Designing a minibinder for a Bacillaceae DUF2521 domain-containing protein

Target sequence: MNVITTFEDRRRKKQWNFERQVLRKLSLSKIRGYIHMHFPSVFEKHQKLGSSFAEDACIDFAIDAYLLGAEFSRFGYYGETEVLVRRRCQEEYNEQINHLYDQLSGWLFKYEQDDHFFALCESFILFWWEKGFQEGEKRYRMKLN

Starting binder: MSREERRFIKRLERLYIFYTQNGRSLSEIRRGIRAVIRYLRRQPLDDDIVEEVDRFIDSLLRS

Predicted complex (target, then binder):
């Protein structure tokens, strides 16, 4: 095992431990409740088709947004507003929104444009990003104190 | 392995950790991971993907 591999192994384990800790505060029941409230027409159709795979995909998107917010939360601890912190990860944040929209609309609407549904996807990603940001900021405050 | 493949595997590890923390059974976790793969890759499940998911979950259970 060389030095470069050992450093990357330690960095990966440290990041994994952080993500595991913040995920402990994320509740599956709360995500599921939010999904069904936020996208009721999506899940009304999928439930009739006996499909639960859209719910699992939405859960994965919520986790990804939550962890992105938590990753960048140290800048909030240092005094930056959420808006400024989102600029630091703006490309990945926007990619998550577009990806969620493309996935849900592709399965439901055959990619017909819908500005209202895009706005729902935006608010979904923002909600979980902010939850992760708040939890991550709390953890940095605990570690530095 | 490619950078994209590493990111993809990391997403599946996160989902596994999250579902385990929330008391999902092994069969529920397998179903959820397969569902995410279907959505993210926009392709039907085939035997190679199903086998890959099973090996992935088995490796996590041993560690």
């Amino acid at each position: 095992m060389n030095v470069i591999t050992t450093f990357e192994d330690r960095r990966r384990k440290k990041q994994w431990n952080f993500e595991r800790q913040v995920l402990r505060k994320l509740s599956l029941s709360k995500i599921r409740g939010y999904i069904h409230m936020h996208f009721p027409s999506v899940f009304e159709k999928h439930q009739k088709l006996g499909s639960s795979f859209a719910e699992d995909a939405c859960i994965d998107f919520a986790i990804d947004a939550y962890l992105l917010g938590a990753e960048f939360s140290r800048f909030g601890y240092y005094g930056e507003t959420e808006v400024l912190v989102r600029r630091r990860c703006q490309e990945e944040y926007n990619e998550q929104i577009n990806h969620l929209y493309d996935q849900l609309s592709g399965w439901l609407f055959k990619y017909e444009q819908d500005d209202h549904f895009f706005a729902l996807c935006e608010s979904f990603i923002l909600f979980w990003w902010e939850k992760g940001f708040q939890e991550g900021e709390k953890r940095y405050r605990m570690k530095l104190n | 392995m490619s950078r994209e493949e590493r990111r993809f595997i990391k997403r599946l590890e996160r989902l596994y950790i999250f579902y385990t923390q929330n008391g999902r059974s092994l069969s529920e976790i397998r179903r959820g991971i397969r569902a995410v793969i279907r959505y993210l890759r926009r392709q039907p499940l085939d035997d190679d993907i199903v086998e890959e998911v099973d090996r992935f979950i088995d490796s996590l259970l041993r560690s």

All structures and outcomes here are computed rather than measured, and real binding may differ.

1. What does L40K do to affinity for the target? Prediction: it raises it greatly. In the binder's second helix, L40 rests against target F61, whereas lysine only grazes target Q103. Binder R42 also stops packing on Q103. These contacts do not explain so large a gain. This mutant becomes the parent sequence.

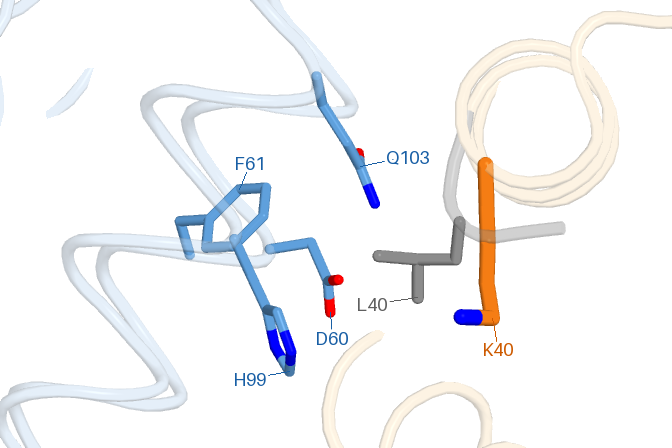
L40K near target F61 and Q103, with the old side chain gray, the new one orange and target residues blue. Only one of the repeated predictions is pictured each time, with dashes for its possible hydrogen bonds; the discussion ignores those that don't recur across predictions.

2. How does the Y19H, N22H, Y39D mutant bind compared with the parent sequence? Prediction: far more weakly, with no reliable placement on the target. In the parent's first helix, Y19 packs on target L28 and I59 and hydrogen-bonds to D56, while N22 bonds to the L28 backbone. On the second helix, Y39 covers target F53, A54, A57, Q103, L104 and W107. Aspartate plausibly suits that largely nonpolar patch poorly, but any of the changes could be responsible.

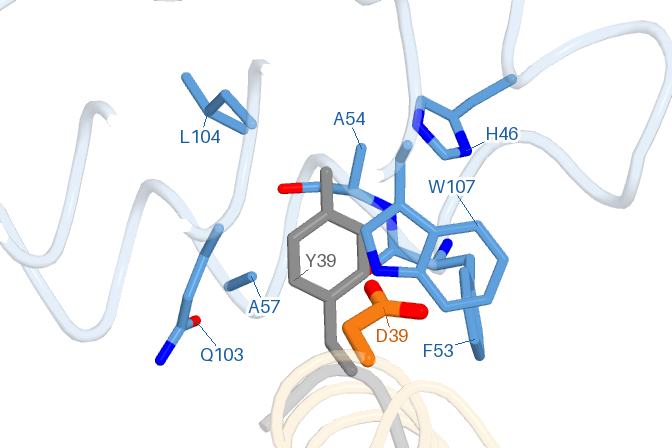
Y39D, overlaid on the parent's pose, near target F53, A57 and W107.

3. Is Y39H with R42K a gain, a loss or a wash? Prediction: a loss. The smaller, more polar histidine retains only target Q103 and W107 from the tyrosine's patch. In the following loop, lysine lacks the hydrogen bond that binder R42 makes to the backbone of target D102. Either loss could matter.

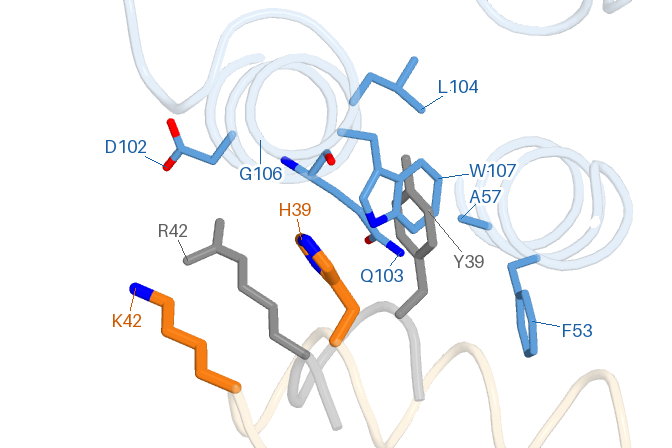
Y39H and R42K near target F53, D102, Q103 and W107.

4. Does F18M with A35S cost anything in binding? Prediction: yes, a great deal, and the model finds no dependable pose. Binder F18, on the first helix, sits among target L26, L28, I31, I59 and I63, while A35, on the second, touches target F53 and D56. Flexible methionine may fill the hydrophobic pocket less well than a ring, though this pair cannot separate the changes.

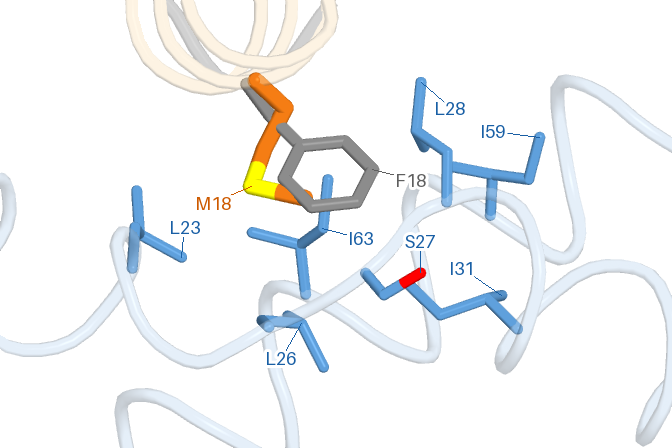
F18M among target L26, L28, I31, I59 and I63.

5. Is the R14H, Y39M mutant better, worse or the same as the parent sequence? Prediction: better. On the first helix, histidine gives up arginine's salt bridges to target E19 and D64, but hydrogen-bonds to E19 and still packs on L67. Methionine keeps target F53, A57, Q103 and W107 covered and adds a backbone hydrogen bond with W107, suggesting that this patch accepts a nonpolar chain without a ring. Neither change can take sole credit, and both are carried forward.

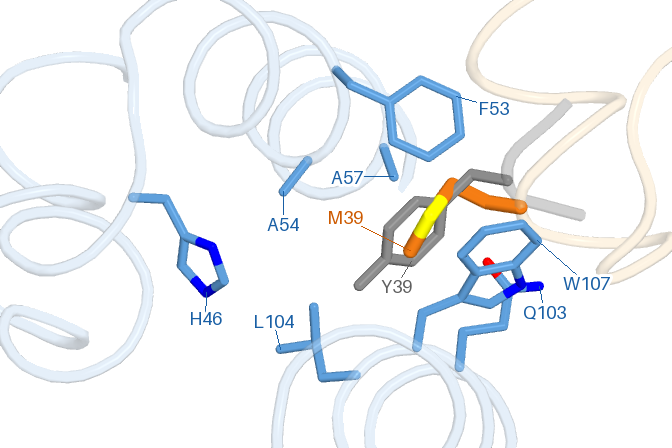
Y39M against target F53, A57, Q103 and W107.

6. What does A35S alone do to affinity? Prediction: it leaves it about unchanged. Serine keeps alanine's packing on target F53 and D56 and adds a hydrogen bond to D56, which perhaps only replaces bonds to water. This points to F18M as the likelier problem in mutant 4, although the parent differs. The change is not kept.

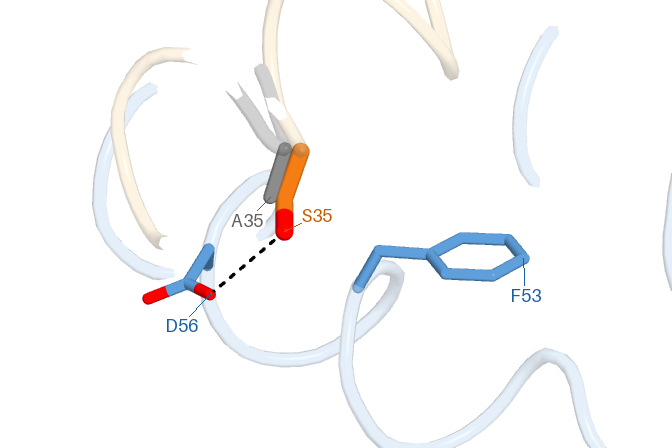
A35S beside target F53 and D56.

7. How does the G32A, A35S, R38V mutant bind compared with the parent sequence? Prediction: more tightly. All three changes lie in the second helix. A32, like glycine, only brushes target D56, S35 again bonds to D56, and V38 keeps arginine's contact with target F53 while losing W107. Binder Y19 also loses its bond to D56. Since A35S alone makes little difference, the gain probably needs at least one of the other changes; alanine may steady the helix better than glycine. This is the new parent sequence.

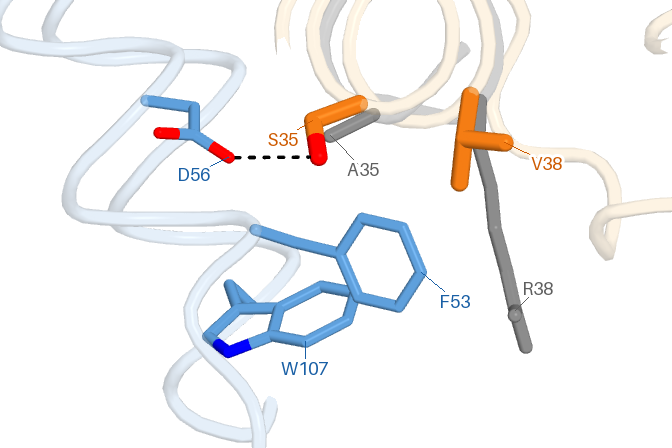
A35S and R38V near target F53, D56 and W107.

8. Is K10R a gain, a loss or a wash? Prediction: roughly a wash. On the binder's first helix, K10 forms a salt bridge with target E19. Arginine loses it and lies near the like charge of target R12, so the bridge appears to contribute little. The parent sequence stays.

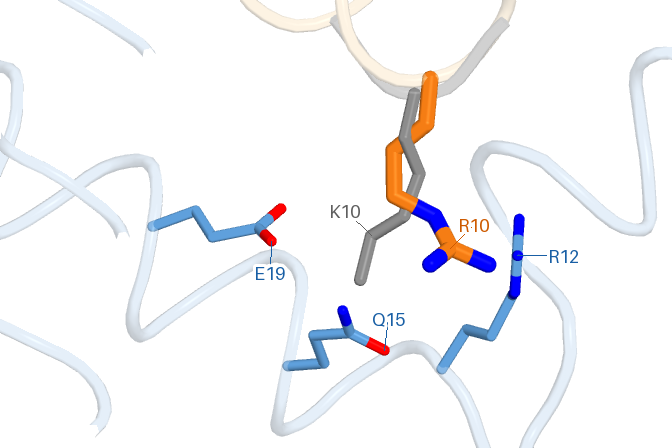
K10R near target R12, Q15 and E19.

9. Does Q43A cost anything in binding? Prediction: yes, binding weakens. Neither side chain at this binder loop position makes lasting contact with the target. Elsewhere, binder R11 loses its salt bridge to target D64. The effect may be indirect, and local contacts do not explain it.

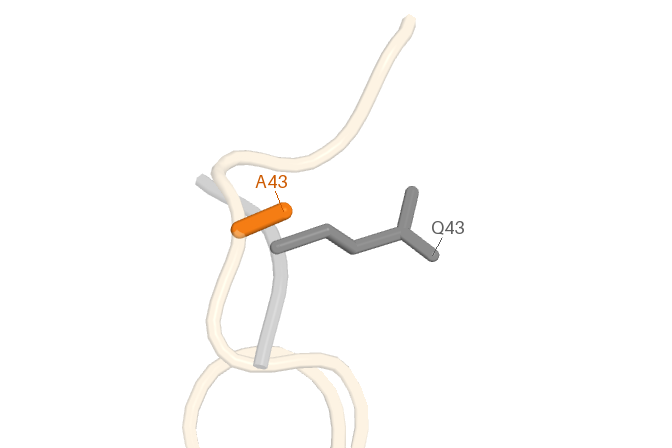
Q43A, with no target residue near enough to draw.

10. Is the K10R, D47E mutant better, worse or the same? Prediction: about the same. Arginine again gives up the bridge to target E19. Binder position 47, in the third helix, keeps its negative charge and does not engage the target with either residue. Neither change is kept.

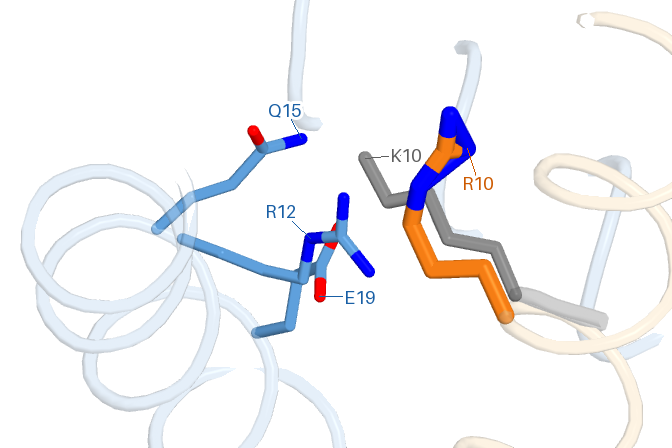
K10R in mutant 10, near target R12, Q15 and E19.

11. What does K10R with V50A do to affinity? Prediction: it reduces it sharply. R10 has no lasting target contact, nor does either residue at position 50 in the third helix, yet binder M39 loses its packing on target A54 and W107. Because K10R alone is tolerated, V50A is the likely cause. Valine may support the binder's fold and thereby position the second helix.

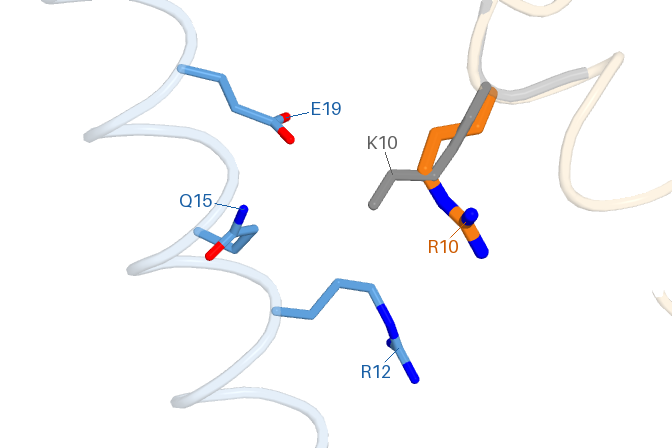
K10R in mutant 11, near target R12, Q15 and E19.

12. How does the K10Q mutant bind compared with the parent sequence? Prediction: much as the parent does. Neutral glutamine drops the bridge to target E19 and just grazes target R12, further suggesting that this position needs no positive charge. The parent sequence stays.

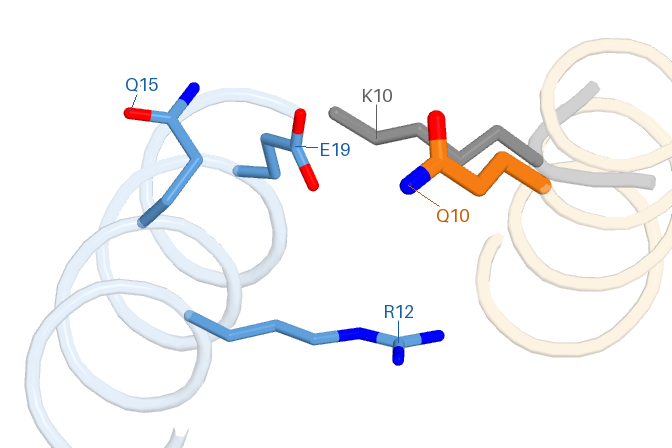
K10Q near target R12, Q15 and E19.

13. Is Q21W a gain, a loss or a wash? Prediction: a loss. Binder Q21, late in the first helix, hydrogen-bonds to the backbone of target R20 and R24. Tryptophan packs on target R20, L23 and R24 without those bonds. The binder shifts, and its H14 leaves target L67. Added bulk seems a poor substitute for an amide that meets exposed backbone.

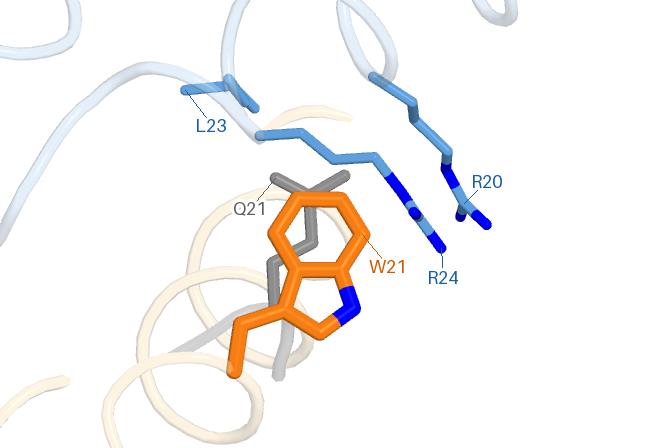
Q21W against target R20, L23 and R24.

14. Does I17V cost anything in binding? Prediction: no, binding roughly holds. On the first helix, isoleucine packs on target W16, R20 and L23, while the shorter valine reaches only W16. The extra contacts appear dispensable, but the change brings no gain and is not kept.

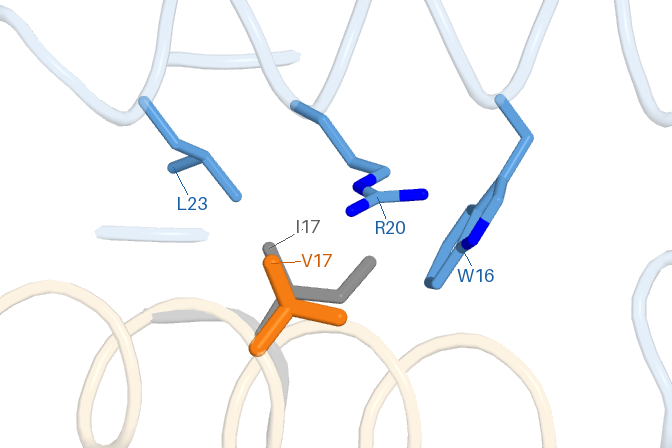
I17V near target W16, R20 and L23.

15. Is the A32Y, S35I, L60N mutant better, worse or the same? Prediction: far worse, with no trustworthy pose. The parent's small A32 and S35 face target D56, where bulkier residues may crowd the interface, and isoleucine cannot hydrogen-bond as serine does. Binder L60, in the third helix, makes no lasting target contact, but a polar replacement might weaken the fold. These causes cannot be separated.

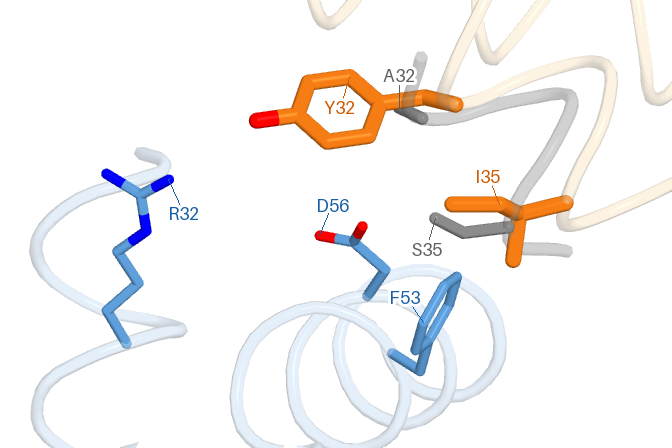
S35I and A32Y near target R32, F53 and D56.

16. What do K10M, R11Y and R24K together do to affinity? Prediction: they reduce it greatly. M10 trades the bridge to target E19 for packing on W16. Y11, on the first helix, hydrogen-bonds to target D60 and packs on I63, D64 and L67, but lacks arginine's salt bridges to D60 and D64. In the binder's first loop, K24 loses arginine's packing on target L28. The pose shifts, breaking binder Q21's bonds to the target backbone. As position 10 tolerates other changes, R11Y is a reasonable suspect, though it is not tested alone.

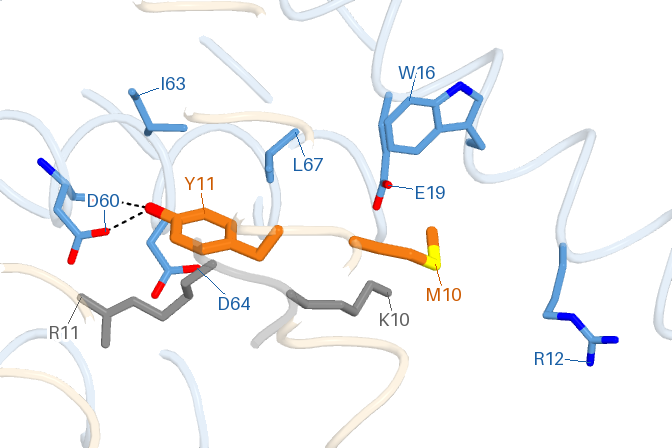
R11Y and K10M near target W16, E19, D60 and D64.

The best design is mutant 7, which carries R14H, G32A, A35S, R38V, Y39M and L40K and is predicted to bind far better than the starting binder.

Final binder: MSREERRFIKRLEHLYIFYTQNGRSLSEIRRAIRSVIVMKRRQPLDDDIVEEVDRFIDSLLRS

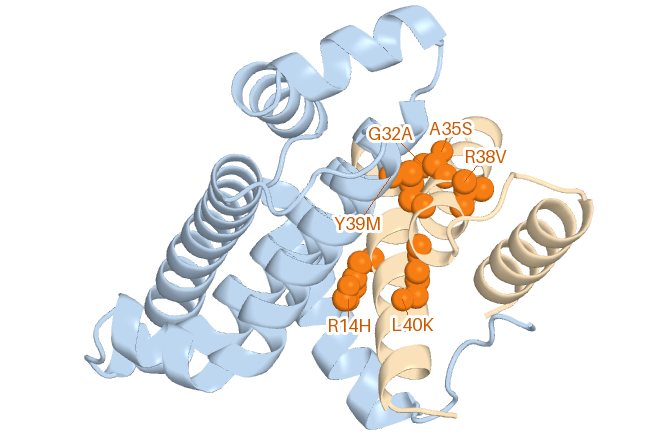
The final complex, with the target pale blue, the binder pale orange and the changed side chains as orange spheres.

On the binder's first helix, the predictions favor aromatic F18 and Y19 against the hydrophobic surface around target L28, positive R11 opposite target D60 and D64, and the amides of Q21 and N22 against the target backbone. H14 suits the site by target E19 and L67. On the second helix, they favor small residues at 32 and 35 facing target D56, methionine at 39 over target F53, A57 and W107, and lysine over leucine at 40, with R42 in the next loop reaching the backbone of target D102. Several of these preferences rest on contacts or combined changes alone.

Binder position 10 accepts lysine, arginine or glutamine, and 17 accepts valine. The predictions argue against tryptophan at 21 and, less certainly, against losing the ring at 18 or the charge at 11, bulk at 32 and 35, and aspartate or histidine at 39. They also favor keeping Q43 and V50, which seem to matter without directly engaging the target.